# Single-residue edits to a nanobody against an HPF/RaiA family ribosome-associated protein

Target, an HPF/RaiA family ribosome-associated protein from an Acidobacteriota bacterium: MGVSIELQNLGDAQLCREITAQVEHALSDRRGAWRVSIAASRASENWEMRIEGPHGFERSYSLAGSAGEHQPEAIRRLIAQLVPPNRLP

Starting nanobody, the first parent sequence, numbered sequentially from its first residue: QVQLQESGGGLVQAGGSLRLSCAGSGRTSSIQTVAWFRQAPGKEREFVSSIILDVDFPVYRDSVKGRFTIARDNAANAVYLQMNSLKPEDTAVYYCAANDEGFDFDYWGQGTQVTVSS

Here is the predicted structure of the unmutated complex.
Amino acid sequence: MGVSIELQNLGDAQLCREITAQVEHALSDRRGAWRVSIAASRASENWEMRIEGPHGFERSYSLAGSAGEHQPEAIRRLIAQLVPPNRLP
Amino acid sequence: QVQLQESGGGLVQAGGSLRLSCAGSGRTSSIQTVAWFRQAPGKEREFVSSIILDVDFPVYRDSVKGRFTIARDNAANAVYLQMNSLKPEDTAVYYCAANDEGFDFDYWGQGTQVTVSS
């Protein structure tokens, strides 16, 4: 499993551990190396997310609304939908 | 089982606004996520925005953040995309898509053309 996760300024350590586990779960059956970074913005209530993967896959997203209060499972569902199984370049 | 219909596309000058709507019919109670994708001629279809319905969780591709807003309208069983500060590079066919259980978007609308003139 090639999943690397970086979380910045998202709150307490337990929330970060849960988000990490959910992101790893969402990408556990995807081929190749994946990197996910999520950071809270000082300028807004949004979290900024970047997903990188094989064959130059790179996407950046803004998670709006009450993203800082969303459950880690919602983050898992989001990532699973953004990186479907059998992703090809 | 689920049918999606886009509306609200058209021609607009740069800096203008449009509101797209995605109306759902059929067995919509199982839908988890509604998303907007767009495809410009000669390009691959790309994600624009989505909303996870049960937790009201909007997500935006970075290139549209601050300009586009996705929201649900429960009374109309619809999701809309408010597009402000439009740029010529936003010109594309915009598609509404929905996901019910898996990781793929299984339901797609026919698309609505958005053209932004400079």

Nothing here has been measured in the laboratory; the structures and the binding outcomes alike are computed predictions.

1. The first candidate carries the edit Phe103 to Trp, in CDR3. In the parent sequence, Phe103 rests against Ala80 of the target, a small residue on a helix. The candidate is inferior by the score, and the parent sequence stands. Trp103 makes only slight contact with the target's Ala80 and Gln81, while the binder's Asp56 now lies near the target's Glu69, a pairing of like charges. The larger indole probably fits less well against this small helical surface.

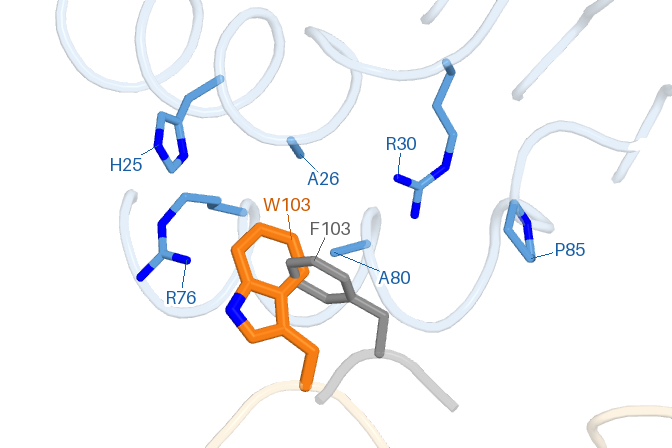
Close-up of Phe103 to Trp, with the old side chain in gray, the new one in orange and target residues, including Ala80, Arg76 and His25, in blue. Throughout, dashed lines are the polar contacts of just the one model drawn; only those that persist from model to model count as bonds in the text.

2. The next edit is Ile52 to Glu, in CDR2. Ile52 packs against the target's Leu78, a nonpolar contact on the helix. Predicted affinity falls sharply, and the edit is dropped. The model finds no dependable placement for this candidate, so its contacts cannot be read. A likely reason is that a charged carboxylate is a poor replacement for a greasy side chain facing leucine.

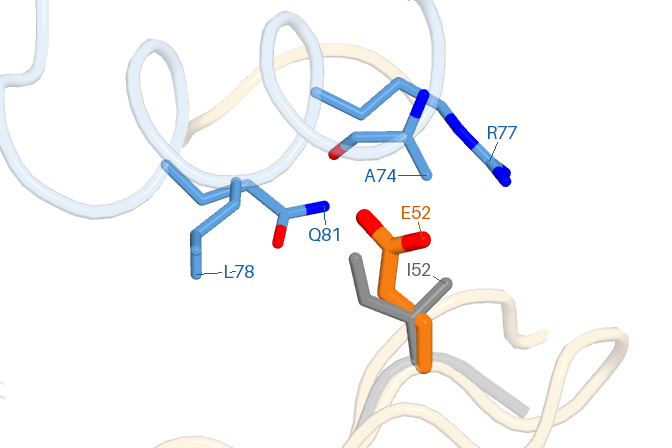
Close-up of Ile52 to Glu, the variant laid onto the earlier design's pose, with target residues Ala74, Arg77, Leu78 and Gln81.

3. This candidate has Asp54 to Lys, also in CDR2. Asp54 forms a salt bridge with Arg77 of the target. The edit is predicted to impair binding severely, and the parent sequence is kept. Again no trustworthy complex emerges. Lysine reverses the charge at this position, so an attraction to Arg77 would probably become a repulsion.

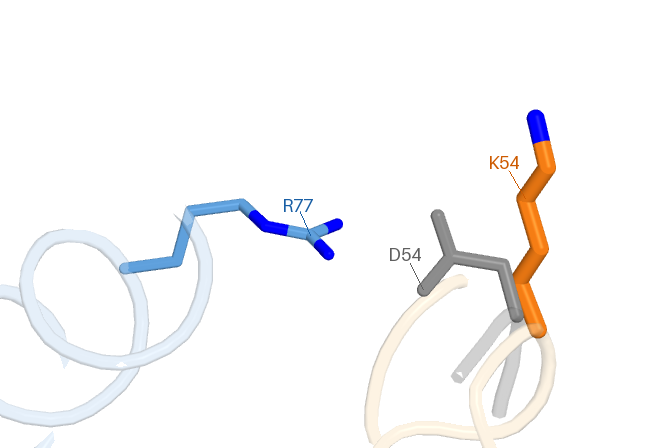
Close-up of Asp54 to Lys, the variant laid onto the earlier design's pose, with target residue Arg77.

4. Leu53 to Met changes a CDR2 residue between the two just described. Leu53 has no lasting contact with the target in the parent sequence. The candidate outperforms it in silico, by a plain margin, and Met53 is carried forward into a new parent sequence. Met53 has no lasting contact with the target either. The contacts therefore do not explain the gain.

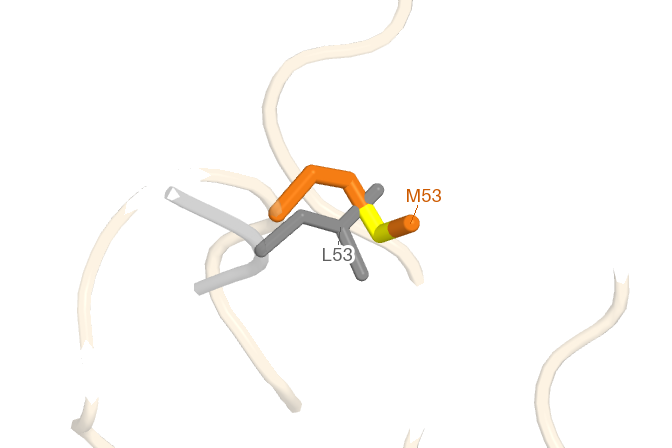
Close-up of Leu53 to Met, with no target residue close enough to be drawn.

5. The edit is Phe57 to Trp, in CDR2. Phe57 sits among the target's Leu63, Ala67, Ala74, Ile75 and Leu78, a largely aliphatic pocket. Against the parent sequence, now containing Met53, the candidate underperforms in silico by a wide margin and is set aside. Trp57 keeps Leu63, Ala74 and Ile75, adds Gly68, and its side chain hydrogen-bonds to the backbone of Ala64, but the contacts with Ala67 and Leu78 are gone. The bulkier ring system is probably too large to keep the original packing, and the added hydrogen bond does not make up for it in the prediction.

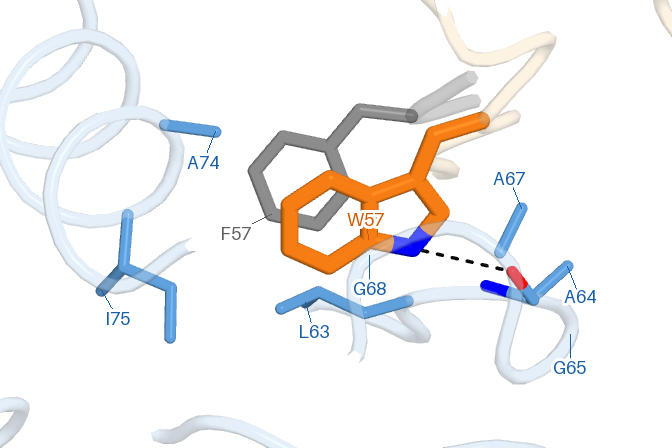
Close-up of Phe57 to Trp, with target residues Leu63, Ala64, Gly65, Ala67, Gly68, Ala74 and Ile75.

6. Val59 to Ile adds a single methylene group near the end of CDR2. Val59 packs against Tyr61, Leu63 and Leu78 of the target. Predicted binding is greatly reduced, and Val59 stays. No reliable pose is available to show where Ile59 would sit. Both side chains are nonpolar, so the extra bulk is the likelier problem, though so large a fall from so small a change remains only partly explained.

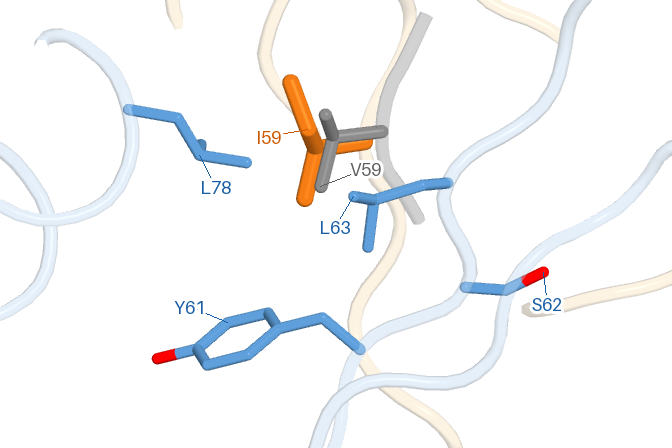
Close-up of Val59 to Ile, with target residues Tyr61, Ser62, Leu63 and Leu78.

7. Position 52 returns, this time with Ile52 to Met. In the current parent sequence, Ile52 lies against Arg77 of the target. The candidate is superior by the score, again plainly, and Met52 joins Met53 in the parent sequence. Met52 packs on Ala74, Arg77 and Leu78. Its longer, flexible and still nonpolar side chain probably allows this wider contact, which fits the failure of charged glutamate at the same position.

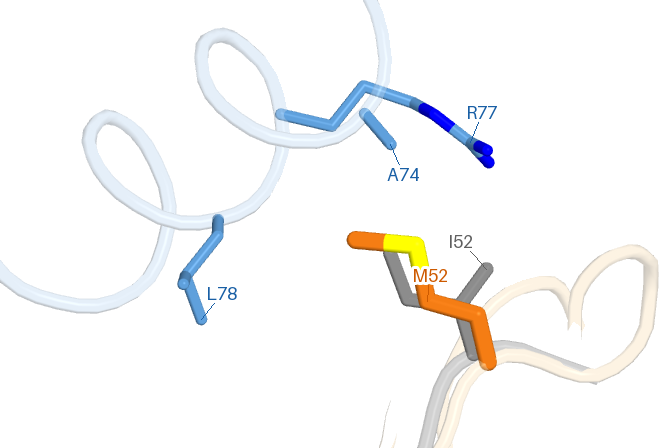
Close-up of Ile52 to Met, with target residues Ala74, Arg77 and Leu78.

8. The CDR3 residue Phe103 is edited to Tyr. Phe103 now packs on both Ala80 and Gln81 of the target. Predicted binding is essentially unchanged, and the parent sequence is retained. Tyr103 keeps both contacts and gains a hydrogen bond with the target's Arg76. The hydroxyl group seems to be tolerated here, but the additional bond brings no predicted benefit.

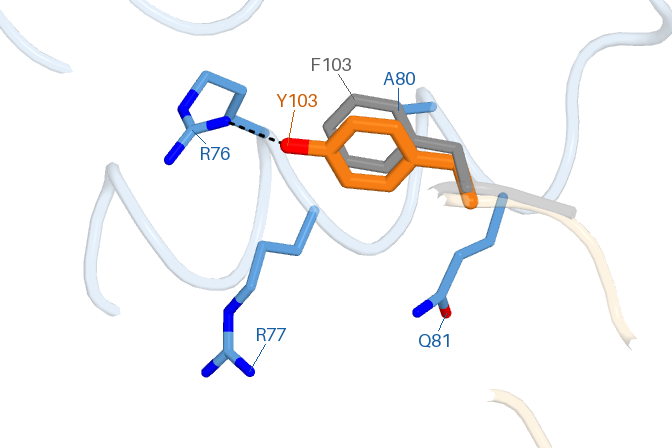
Close-up of Phe103 to Tyr, with target residues Arg76, Arg77, Ala80 and Gln81.

9. Asp54 to Ala removes the charged group that forms the salt bridge with Arg77 of the target. Predicted affinity falls by a large margin, so Asp54 remains. The modelled complex is too uncertain for its contacts to be described. Alanine cannot pair with Arg77, and, unlike lysine, it brings no opposing charge. Losing the negative charge is therefore probably enough to do harm.

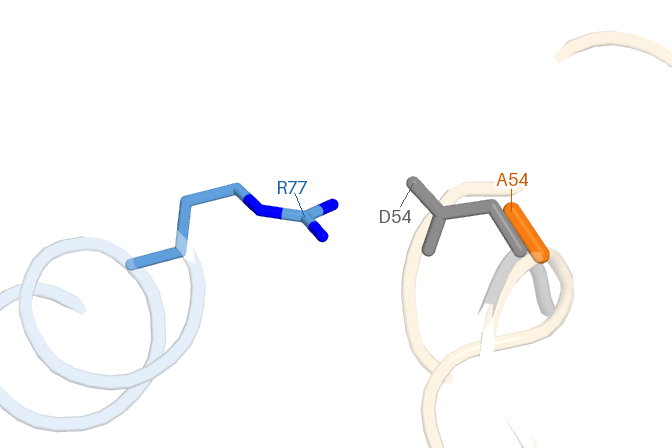
Close-up of Asp54 to Ala, the variant laid onto the earlier design's pose, with target residue Arg77.

10. Asn99 to Asp, in CDR3, replaces a neutral side chain with a negatively charged one of similar size. Asn99 has only a light contact with Gln81 of the target. The candidate is far inferior by the score and is not carried forward. With no dependable pose, the position of Asp99 is unknown. The new charge is the obvious suspect, but such a light contact does not account for the scale of the loss.

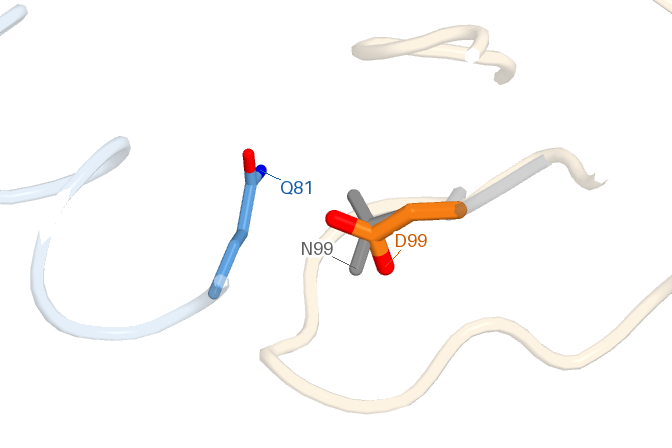
Close-up of Asn99 to Asp, the variant laid onto the earlier design's pose, with target residue Gln81.

11. Val55 to Pro falls in the middle of CDR2. Val55 lies at the edge of contact with Glu69, Ala74 and Arg77 of the target. The edit is predicted to impair binding strongly, and the parent sequence keeps its valine. The model offers no settled arrangement for Pro55. Proline restricts the backbone, so it may disturb the loop and its neighboring contacts more than the direct contacts of Val55 would suggest.

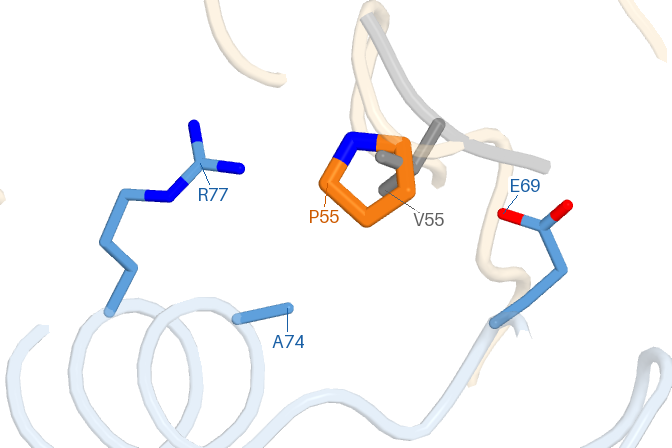
Close-up of Val55 to Pro, the variant laid onto the earlier design's pose, with target residues Glu69, Ala74 and Arg77.

12. Pro58 to Leu makes the opposite kind of exchange, taking a proline out of CDR2. Pro58 packs on Ala64 of the target and shares a backbone-to-backbone hydrogen bond with it. The candidate and the parent sequence are about level in silico, and Pro58 is kept. Leu58 preserves both interactions. Elsewhere, the binder's Arg61 gains packing on the target's Tyr61, while the binder's Tyr60 loses its packing on Ala64. The level result probably reflects the retained hydrogen bond and nonpolar contact.

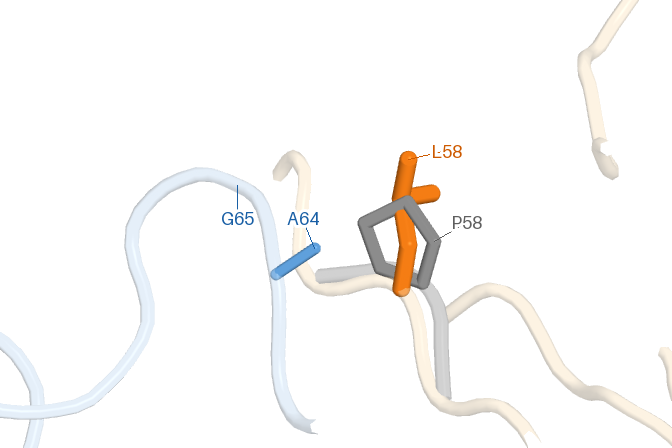
Close-up of Pro58 to Leu, with target residues Ala64 and Gly65.

13. The edit is Phe105 to Met, in CDR3. Phe105 packs against Gln81 of the target. Predicted binding is much reduced, and the phenylalanine stays. Met105 has no lasting contact with the target. Methionine lacks the flat aromatic ring of phenylalanine, which may be what holds this contact with Gln81.

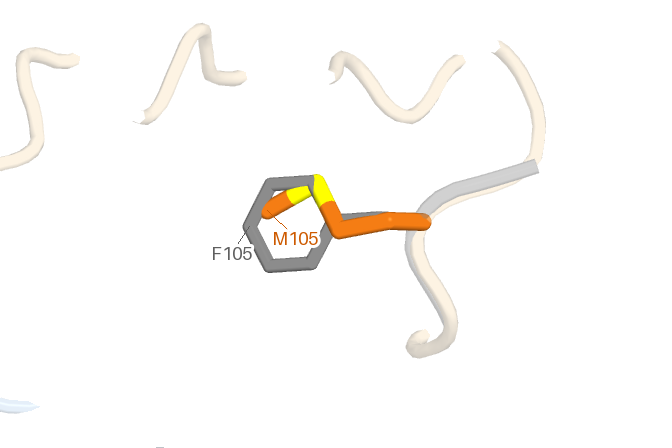
Close-up of Phe105 to Met, the old binder laid onto the new pose, with no target residue close enough to be drawn.

14. Asp56 to Pro is another CDR2 edit. Asp56 packs on the target's Glu69, and its backbone hydrogen-bonds to that residue. The candidate underperforms the parent sequence in silico by a large margin and goes no further. Its pose is not reliable enough to interpret. Proline has no backbone N–H and is conformationally restricted, so it is probably a poor choice where the backbone itself makes contact.

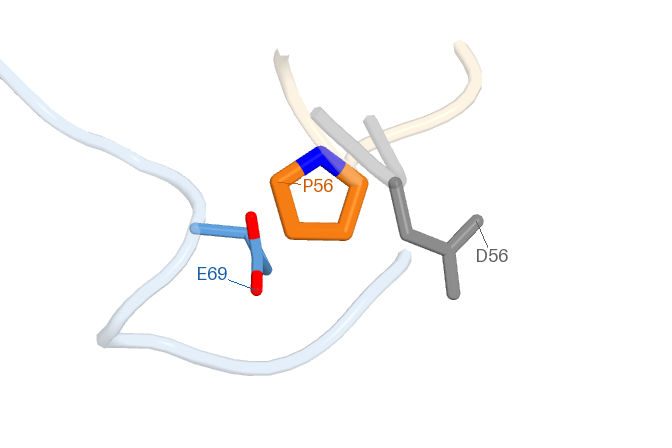
Close-up of Asp56 to Pro, the variant laid onto the earlier design's pose, with target residue Glu69.

15. Phe57 to Asn puts a small polar side chain in the aliphatic pocket. In the current parent sequence, Phe57 packs on Leu63, His70, Ala74, Ile75 and Leu78 of the target. Predicted affinity falls steeply, and Phe57 is retained. No convincing pose is found for the candidate. Asparagine offers little nonpolar surface, so it probably cannot replace the packing made by phenylalanine.

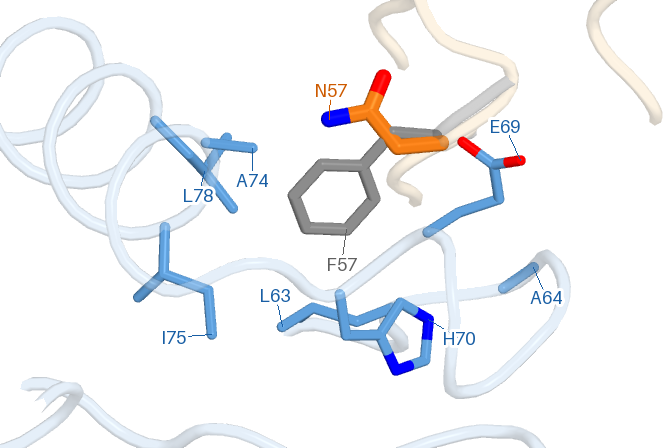
Close-up of Phe57 to Asn, the variant laid onto the earlier design's pose, with target residues Leu63, Ala64, Glu69, His70, Ala74, Ile75 and Leu78.

16. Phe57 to Met places a flexible, nonpolar side chain in the same pocket, against the same five target residues. The edit is predicted to improve binding, by a plain margin, and Met57 enters the parent sequence. Met57 keeps all five contacts. Nearby, Val55 now packs on the target's Glu69 and Ala74, while the binder's Tyr60 loses its packing on Ala64. Methionine probably suits the pocket because it is nonpolar without the bulk of tryptophan, although its own contacts do not show why it surpasses phenylalanine.

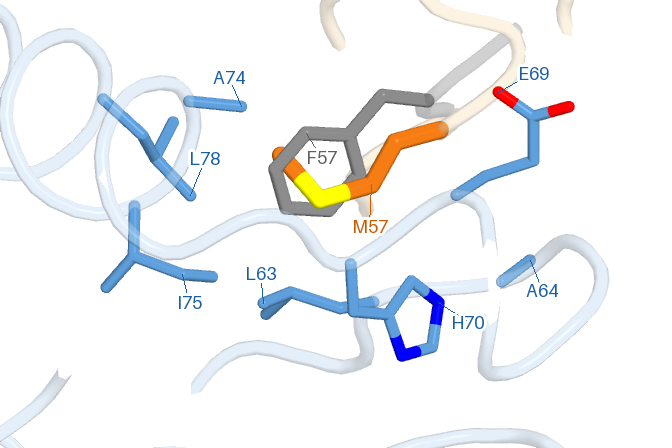
Close-up of Phe57 to Met, with target residues Leu63, Ala64, Glu69, His70, Ala74, Ile75 and Leu78.

The best design overall combines Met52, Met53 and Met57, and it is far superior to the starting nanobody by the score: QVQLQESGGGLVQAGGSLRLSCAGSGRTSSIQTVAWFRQAPGKEREFVSSIMMDVDMPVYRDSVKGRFTIARDNAANAVYLQMNSLKPEDTAVYYCAANDEGFDFDYWGQGTQVTVSS

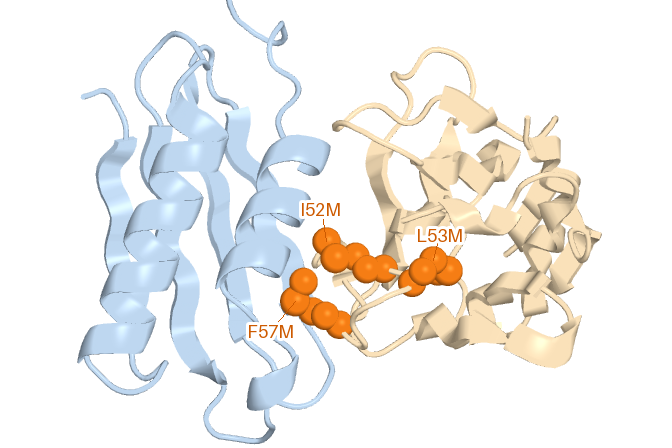
The whole final complex, with the target in pale blue, the binder in pale orange and the side chains that differ from the start as orange spheres.

What the predictions favor for this target is a CDR2 that combines nonpolar packing with one well-placed negative charge. Positions 52 and 57 need nonpolar side chains that reach the target's Ala74 and Leu78. Methionine is favored at both, glutamate is disfavored at 52, and both tryptophan and asparagine are disfavored at 57. Position 59 favors valine over the slightly larger isoleucine. Position 54 calls for aspartate opposite the target's Arg77, since neither alanine nor lysine is tolerated. Proline is best avoided at 55 and 56, whereas position 58 accepts either proline or leucine while its backbone bond to Ala64 persists. Methionine is also favored at 53, for reasons the contacts leave open.

In CDR3, position 105 favors phenylalanine over methionine beside Gln81. Position 103 accepts phenylalanine or tyrosine near Ala80, but tryptophan is disfavored. A negative charge at 99 is best avoided, though the cause is unclear. At the framework edge, Lys65 pairs with the target's Glu48, and the backbones of Tyr60 and Asp62 bond to the strand at Ser62 and Ser60. These last contacts are present in the final model but were never tested by an edit, so keeping them is a cautious choice rather than a demonstrated need.